Student: Which surface does this nanobody cover on its target, a bacterial HEAT repeat domain-containing protein?

The target sequence is: MYMSSLEERRARRNEIKLVTAALYEAKVKNEEILRVLMKVCEADREEATSAFQNEKFMLHPCRELYQYLILEKGFEEHDADVFVHTKAVRALADNKELSELSPAKMFDTINKAKK

The starting nanobody is: EVQLVESGGGVVQPGRSLRLSCAASGFSVSGSEMHWVRQAPGKGLEWIGQINFFGFTQYNPSLKSLVTISRDDSTNTLYLQMNSLRAEDTAIYYCAKSSSFSRRGSDLEGFDYWGKGTLVTVSS

The predicted pose of the binder on its target:
């Protein structure tokens, strides 16, 4: 049974998340990302700001780290997923400024904290 | 294992306030997107709001003046504050954990885990 209220909200949330990721990857300026989200996706400013902050401080860093683990550190996909979902997500939630580091520095910082 | 346990429900008079709790175990609420959802008798599920990884909240526009979501990271507990309760707020209230993120925007799923719910009855 389709639960339209929840399914519609989930679909809309994912739509906004995808558009935000695409604009951020294309290096669109912050205020332009918000403007486009508000105009094209009809997000209010709080919604657009939340989506942008999630992308900048969590989702994008996690994607970059995942790729780094696979391509440079030789992780298999499962092991990279586990590292990102357990250690990286926690570390970024505790200190969002880790998102400003390169994937290599981010990995070293997270890994060092476990010593 | 992931568990969510709601509490704080009961019978309250119209116009009063109530705070619900959701004790989480097996994961960190600060590293997850958390939601409150309710189901009134004979009705479908209604989304109340969410709190993201960094503490930002979003609410159902029809409820935003009446509700506040917060969390306490030290006790790993999610809260729902409800004010000026009305008879139509009678419902089972659930907390839920959704996926933290997806590598691809197409990894779409509903809420990963739900509590059993706590009943709130607003009655004069």
């Amino acid at each position: 049974m389709y639960m339209s209220s929840l399914e519609e909200r989930r679909a809309r949330r994912n739509e906004i998340k995808l558009v935000t990721a695409a604009l951020y990857e294309a290096k669109v300026k912050n205020e332009e990302i918000l403007r486009v989200l508000m105009k094209v996706c009809e997000a209010d400013r709080e919604e657009a700001t939340s989506a942008f902050q999630n992308e900048k401080f969590m989702l994008h860093p996690c994607r970059e780290l995942y790729q780094y683990l696979i391509l440079e550190k030789g992780f298999e996909e499962h092991d990279a997923d586990v590292f990102v979902h357990t250690k990286a997500v926690r570390a970024l939630a505790d200190n969002k400024e880790l998102s400003e580091l390169s994937p290599a520095k981010m990995f070293d910082t997270i890994n060092k904290a476990k010593k | 294992e992931v568990q969510l346990v709601e509490s704080g429900g009961g019978v309250v008079q119209p116009g009063r306030s109530l705070r619900l709790s959701c004790a989480a175990s097996g994961f960190s609420v600060s590293g997850s997107e958390m939601h409150w959802v309710r189901q009134a008798p004979g009705k479908g599920l209604e989304w109340i709001g969410q709190i993201n990884f960094f503490g930002f909240t979003q609410y159902n526009p029809s409820l935003k003046s009446l509700v506040t979501i917060s969390r306490d990271d030290s006790t790993n507990t999610l809260y729902l504050q409800m004010n000026s309760l009305r008879a139509e707020d009678t419902a089972i209230y659930y907390c839920a954990k959704s996926s933290s993120f997806s590598r691809r925007g197409s990894d779409l799923e509903g809420f990963d885990y739900w509590g059993k719910g706590t009943l709130v009855t607003v009655s004069s």

Tutor: It covers a mostly helical surface, from Leu6 and the basic Arg9, Arg10 and Arg13, across Asn54 and the hydrophobic Phe57, Met58 and Leu59, to Tyr66 and His85. Numbering runs sequentially along each chain, without an antibody scheme. All structures and binding effects here are model predictions, so experiments might disagree.

Student: What is your verdict on G105A, in CDR3?

Tutor: Favourable; predicted binding goes up. Gly105 has no stable contact, whereas alanine's methyl grazes target Leu18, Ala21 and Arg63. Binder Gln50 and Glu109 also engage target Arg13, perhaps because alanine steadies the loop. This variant becomes the incumbent, the design that substitutions build on and are compared with.

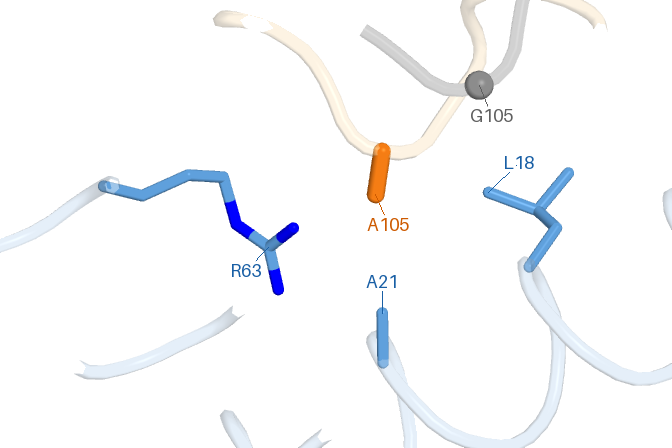
G105A beside target Leu18, Ala21 and Arg63, with the old residue gray, the new one orange and target residues blue. Dashes in these pictures mark polar contacts in a single prediction; some don't hold up in repeat predictions, and the text doesn't count them.

Student: Does Q50Y, in CDR2, improve complementarity?

Tutor: No, modelled binding is about the same, so Gln50 stays. Its hydrogen bond to target Arg13 gives way to tyrosine packing against that arginine, apparently an even trade.

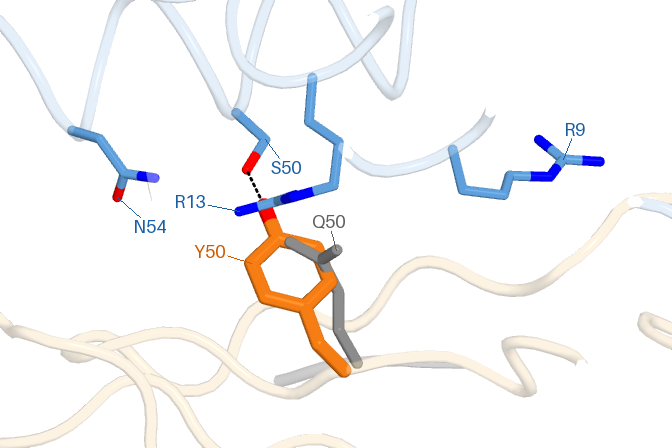
Q50Y with target Arg9, Arg13, Ser50 and Asn54.

Student: True or false: S106F, in CDR3, strengthens binding.

Tutor: False; predicted binding gets weaker. Phenylalanine rests against target Leu18, which serine only brushes, but binder Glu33 and Glu109 lose their salt bridges to target Arg13. The bulky ring may disturb those polar contacts.

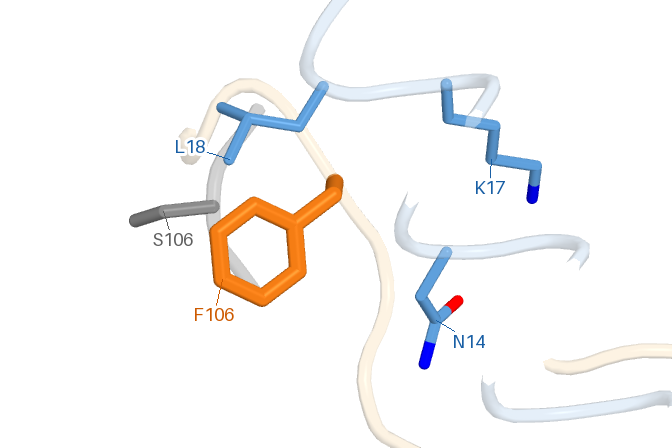
S106F with target Asn14, Lys17 and Leu18.

Student: Frankly, is E109T, in CDR3, bad news?

Tutor: No, the prediction is neutral, and Glu109 stays. Threonine gives up the salt bridge to target Arg13 but hydrogen-bonds to Arg13, Asn14 and Lys17, which plausibly compensates.

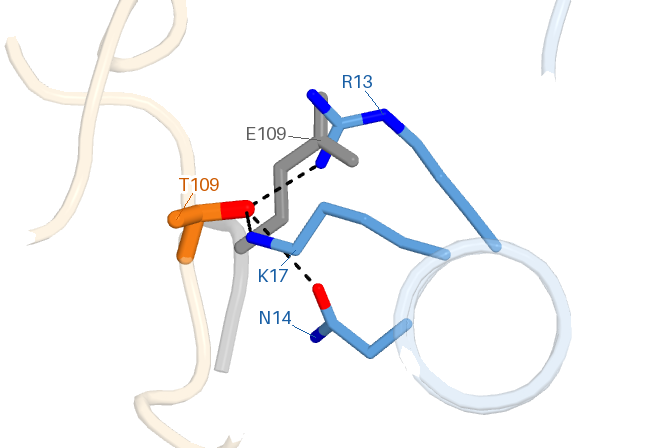
E109T with target Arg13, Asn14 and Lys17.

Student: How would you judge S30T+F111M, in CDR1 and CDR3?

Tutor: Very unfavourable; expected binding drops sharply. In the incumbent, Ser30 skims target Arg90, Ala93 and Asp94, and Phe111 lies against target Leu6. The variant cannot be placed reliably, and neither substitution can be blamed alone.

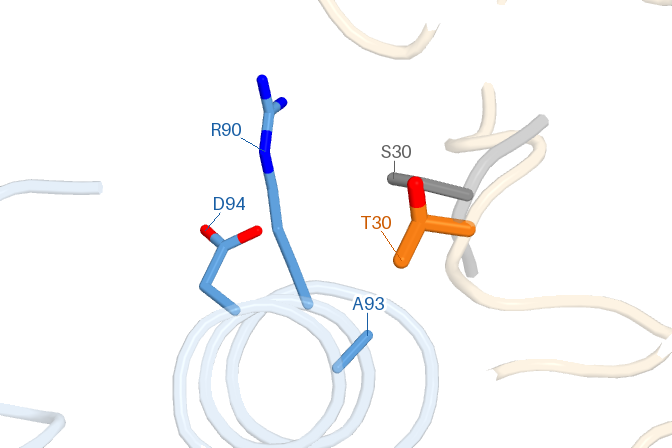
The S30T site with target Arg90, Ala93 and Asp94.

Student: Does F111S alone give a better fit?

Tutor: No, predicted binding worsens. Serine loses the ring's contact with target Leu6, and a new salt bridge from binder Asp112 to target Arg10 does not make up the difference. That leucine seems to need a large hydrophobic partner.

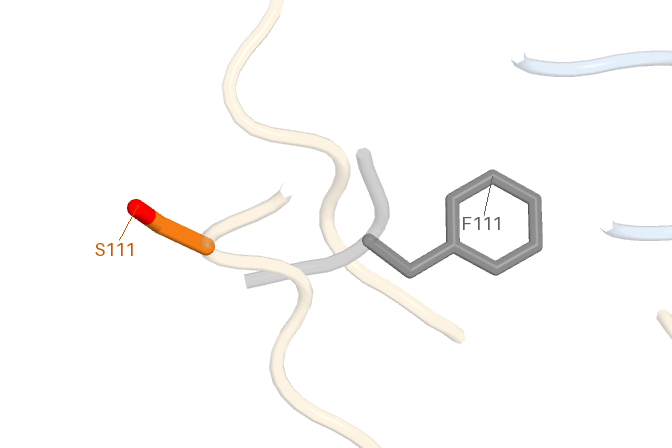
F111S, with the old binder laid onto the new pose.

Student: True or false: E33D+S106N, in CDR1 and CDR3, tightens binding.

Tutor: False; computed binding is much weaker. Glu33 has a salt bridge to target Arg13 and a hydrogen bond to Asn54, while Ser106 grazes target Leu18. The shorter aspartate might not reach, but with paired substitutions and no trustworthy structure, that is a guess.

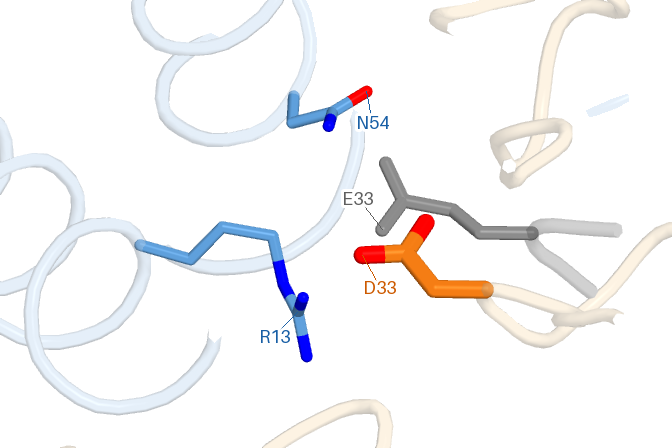
The E33D site with target Arg13 and Asn54.

Student: Is F53K, in CDR2, bad news for binding?

Tutor: Yes, predicted binding suffers badly. Phe53 nestles against target Asn54, Met58 and Leu59, whereas the lysine variant has no dependable pose. A charge is probably unwelcome on this largely hydrophobic patch.

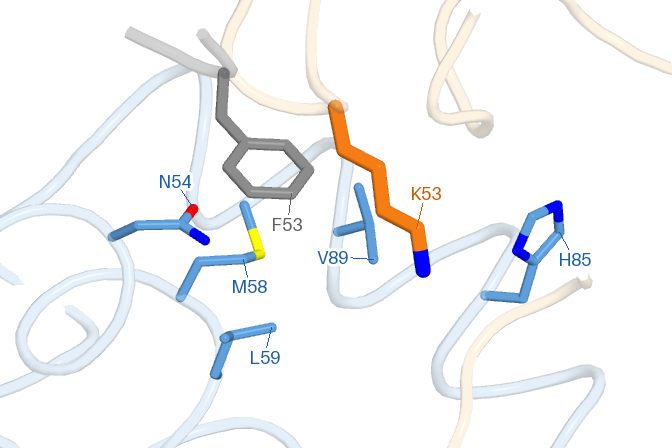
The F53K site with target Asn54, Met58, Leu59, His85 and Val89.

Student: What verdict does N52Q, next door, get?

Tutor: Strongly favourable; modelled binding rises greatly, making this the incumbent. Asn52 hydrogen-bonds to target Asn54, while glutamine, one methylene longer, reaches both Ser50 and Asn54. Binder Glu33 gains a salt bridge to target Lys17, and binder Phe56 moves from target Gln53 to Glu46 and Glu47. The extra reach may let the whole loop sit better.

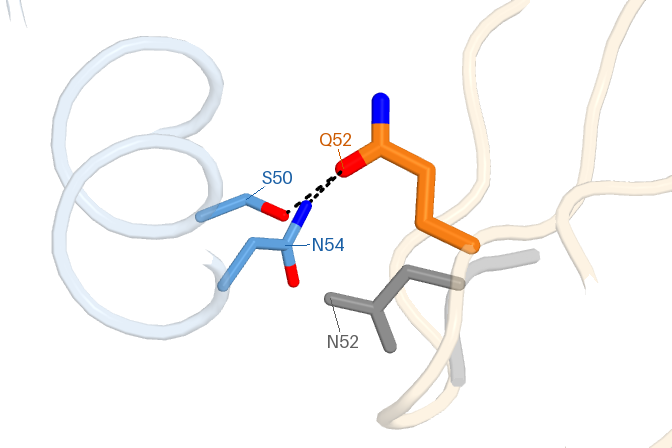
N52Q with target Ser50 and Asn54.

Student: Does G31D, in CDR1, improve complementarity?

Tutor: No, predicted binding worsens greatly. Glycine just grazes target Val89; aspartate presses against Val89 and Arg90 and forms a salt bridge with the latter. However, binder Glu33 loses its bridge to target Arg13, and CDR2 contacts rearrange. Fitting a side chain here may cost more than the new charge pair returns.

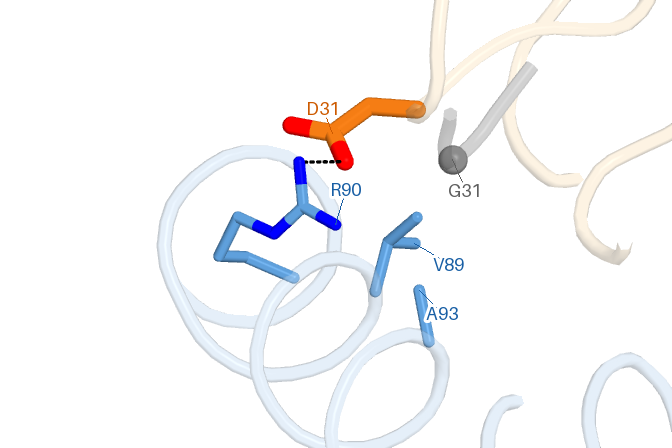
G31D with target Val89, Arg90 and Ala93.

Student: True or false: F54Y, in CDR2, strengthens binding.

Tutor: False; computed binding is essentially unchanged, so Phe54 stays. Either ring lies against target Phe57, Met58 and Lys96. The hydroxyl adds hydrogen bonds to the target backbone at Phe57 and Leu92, perhaps only repaying the cost of leaving water.

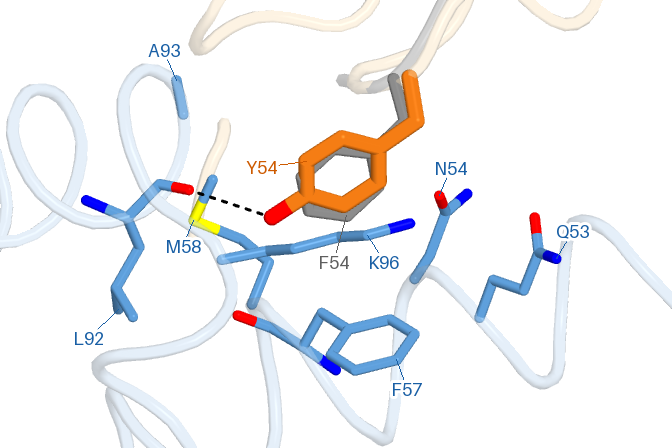
F54Y with target Phe57, Met58, Leu92 and Lys96.

Student: Honestly, is T57K+G110Y, in CDR2 and CDR3, bad news?

Tutor: No, good news: predicted binding rises, and both join the incumbent. Position 57 has no lasting target contact before or after, and Tyr110 loses glycine's light touch on target Arg10. Binder Ser28 gains contact with target Arg90, while binder Glu33 loses its bridge to target Arg13. These contacts do not explain the gain or show which substitution matters.

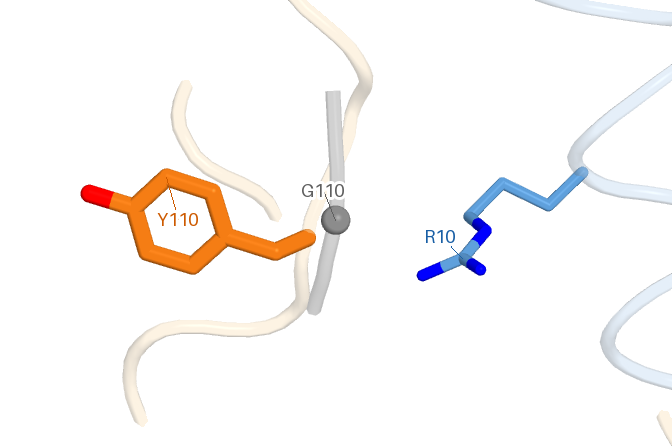
G110Y with target Arg10.

Student: And your verdict on F101H, in CDR3?

Tutor: Neutral; modelled binding is flat, and Phe101 stays. Its ring sits among target Cys62, Arg63, Tyr66, Val84 and His85, while histidine holds no steady contact. The contacts cannot explain why that loss costs so little.

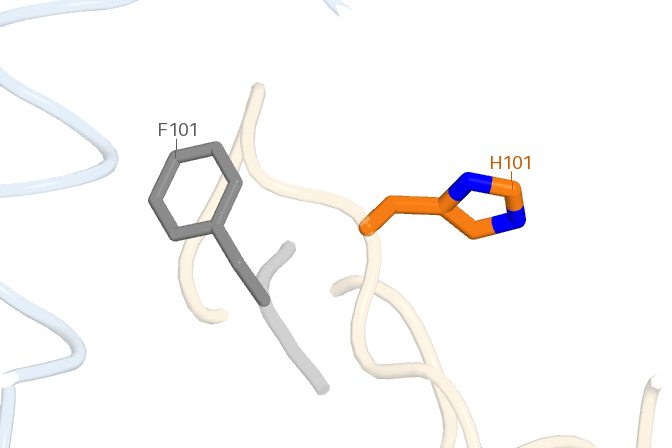
F101H, with the old binder laid onto the new pose.

Student: Does F53P make CDR2 fit better?

Tutor: No, expected binding worsens. Proline only brushes target Asn54 and gives up phenylalanine's hold on Met58 and Leu59. Lost hydrophobic packing is the likely cause.

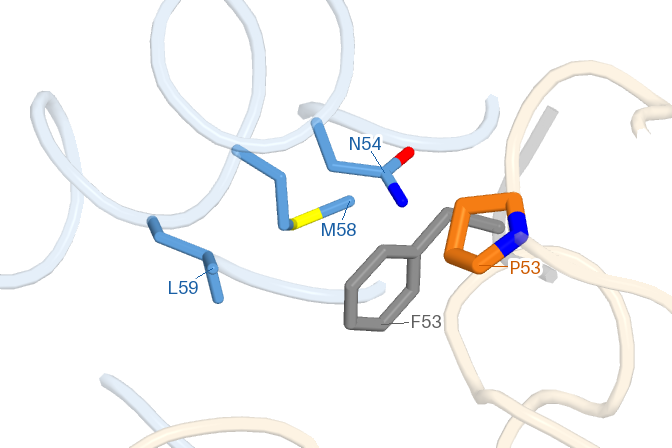
F53P with target Asn54, Met58 and Leu59.

Student: True or false: R103T, in CDR3, helps binding.

Tutor: False; predicted binding gets weaker. Arg103 lies against target Tyr66, hydrogen-bonds to it and forms salt bridges with Glu77 and Asp81. Threonine keeps only the packing, suggesting that this acidic corner prefers a long, positive side chain.

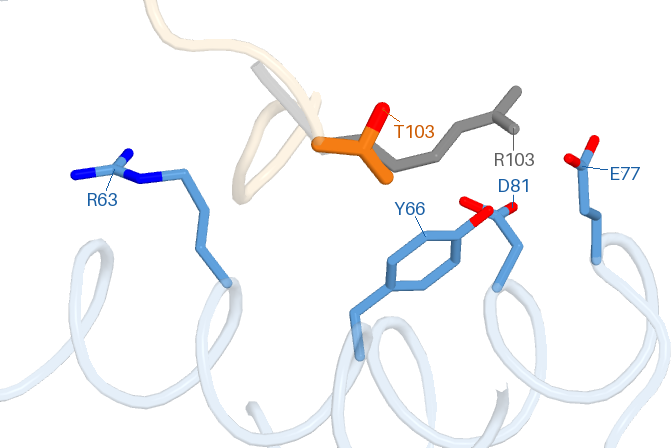
R103T with target Arg63, Tyr66, Glu77 and Asp81.

Student: Does S30W+F53M, in CDR1 and CDR2, spell trouble?

Tutor: Yes, computed binding suffers. Tryptophan turns serine's light touch on target Ala93 into packing and a hydrogen bond to its backbone, and methionine keeps Phe53's partners. Binder Glu33 switches from target Lys17 to Arg13. A flexible chain may replace the ring poorly, but tryptophan could equally be responsible.

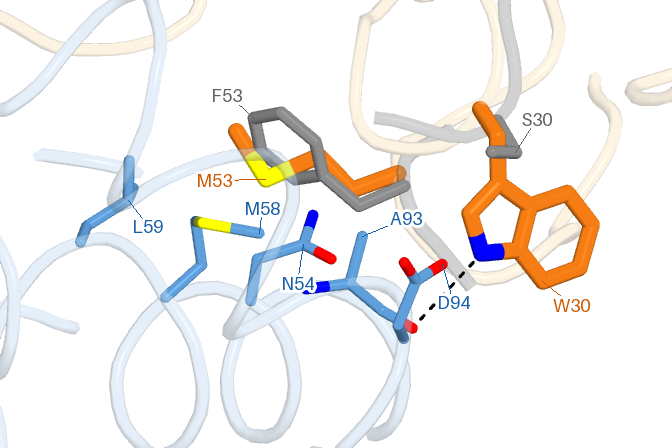
S30W+F53M with target Asn54, Met58, Leu59, Ala93 and Asp94.

Student: How do you rate F54Y+S102Y, in CDR2 and CDR3?

Tutor: Unfavourable; predicted binding goes down. Tyr54 keeps the ring's packing and bonds to the backbone of target Leu92, while position 102 merely skims target Arg63 either way. Binder Phe101 loses its backbone hydrogen bond to target His85. Since F54Y alone is neutral on an earlier incumbent, suspicion falls on Tyr102, though it is not tested separately.

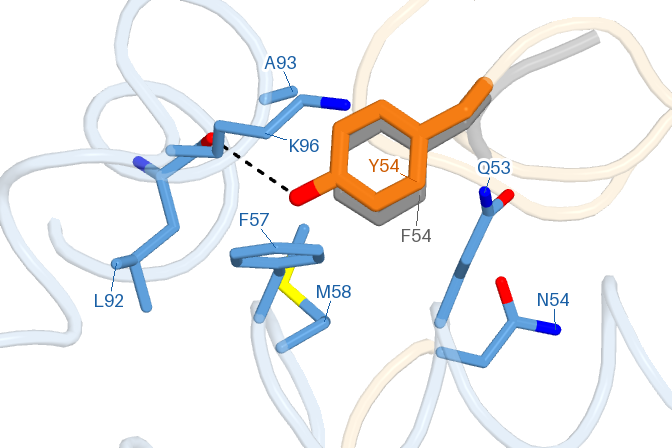
F54Y with target Phe57, Met58, Leu92 and Lys96.

Student: Does F101Y improve CDR3's complementarity?

Tutor: No, modelled binding hardly moves, and the incumbent stands. Tyrosine keeps phenylalanine's contacts except with target Tyr66, and its hydroxyl finds no target partner.

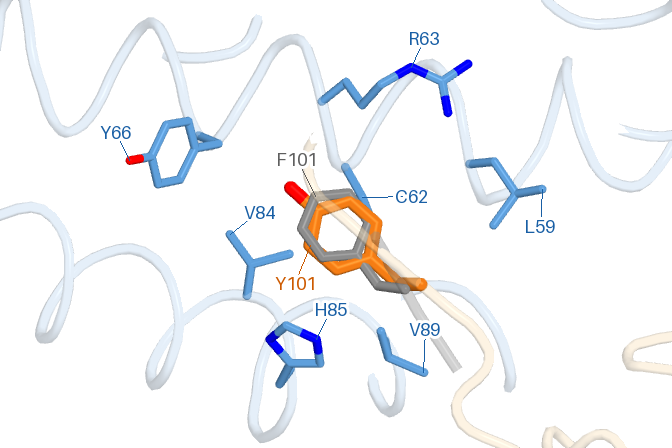
F101Y with target Cys62, Arg63, Tyr66, Val84 and His85.

Student: True or false: F53L+R103Y, in CDR2 and CDR3, strengthens binding.

Tutor: False; predicted binding is far weaker, and the pose shifts. Leu53 keeps target Met58 but exchanges Asn54 and Leu59 for Ala93. Tyr103 packs broadly around target Tyr66 and hydrogen-bonds to Asp81, but arginine's salt bridges are gone, as is binder Gln52's bond to target Asn54. Both substitutions may contribute, since other replacements at each position also fare poorly.

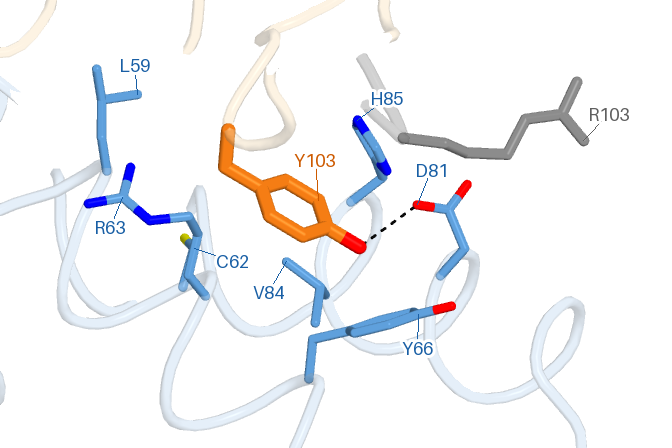
R103Y with target Leu59, Arg63, Tyr66, Asp81 and His85, the old binder laid onto the new pose.

Student: Which variant ranks highest overall?

Tutor: The one carrying N52Q+T57K+G105A+G110Y. It has a confidently modelled interface and is predicted to bind far better than the start.

Its sequence is: EVQLVESGGGVVQPGRSLRLSCAASGFSVSGSEMHWVRQAPGKGLEWIGQIQFFGFKQYNPSLKSLVTISRDDSTNTLYLQMNSLRAEDTAIYYCAKSSSFSRRASDLEYFDYWGKGTLVTVSS

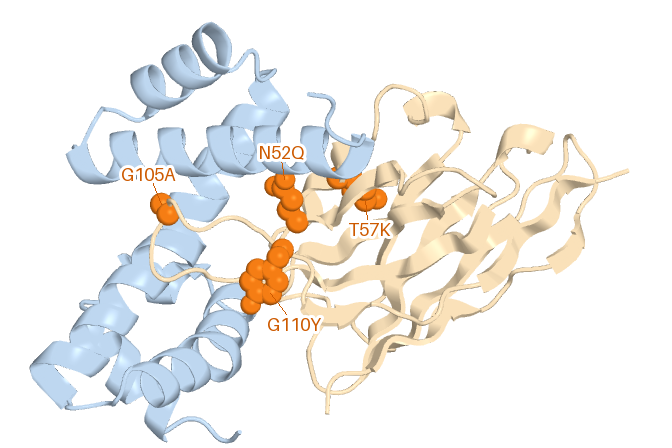
The final complex, target pale blue and binder pale orange, with side chains that differ from the start as orange spheres.

Student: So what does this target want from a binder?

Tutor: The predictions favour aromatic rings on its hydrophobic patches: binder Phe53 on target Met58 and Leu59, phenylalanine or tyrosine at binder position 54 on target Phe57 and Met58, and binder Phe111 on target Leu6. Around these, they favour polar side chains with reach: binder Gln52 for target Ser50 and Asn54, and binder Arg103 for target Glu77 and Asp81. The target's basic helix meets binder Glu33 and Glu109, although threonine can stand in for the latter.

Elsewhere on the binder, they favour a small alanine at 105 and the Lys57 and Tyr110 pair, while positions 50 and 101 tolerate the alternatives tried. They argue against lysine or proline at 53, serine at 111, losing the charge at 103, aspartate at 31 and phenylalanine at 106. An extra local contact is a poor bargain when it comes at the expense of the surrounding interface.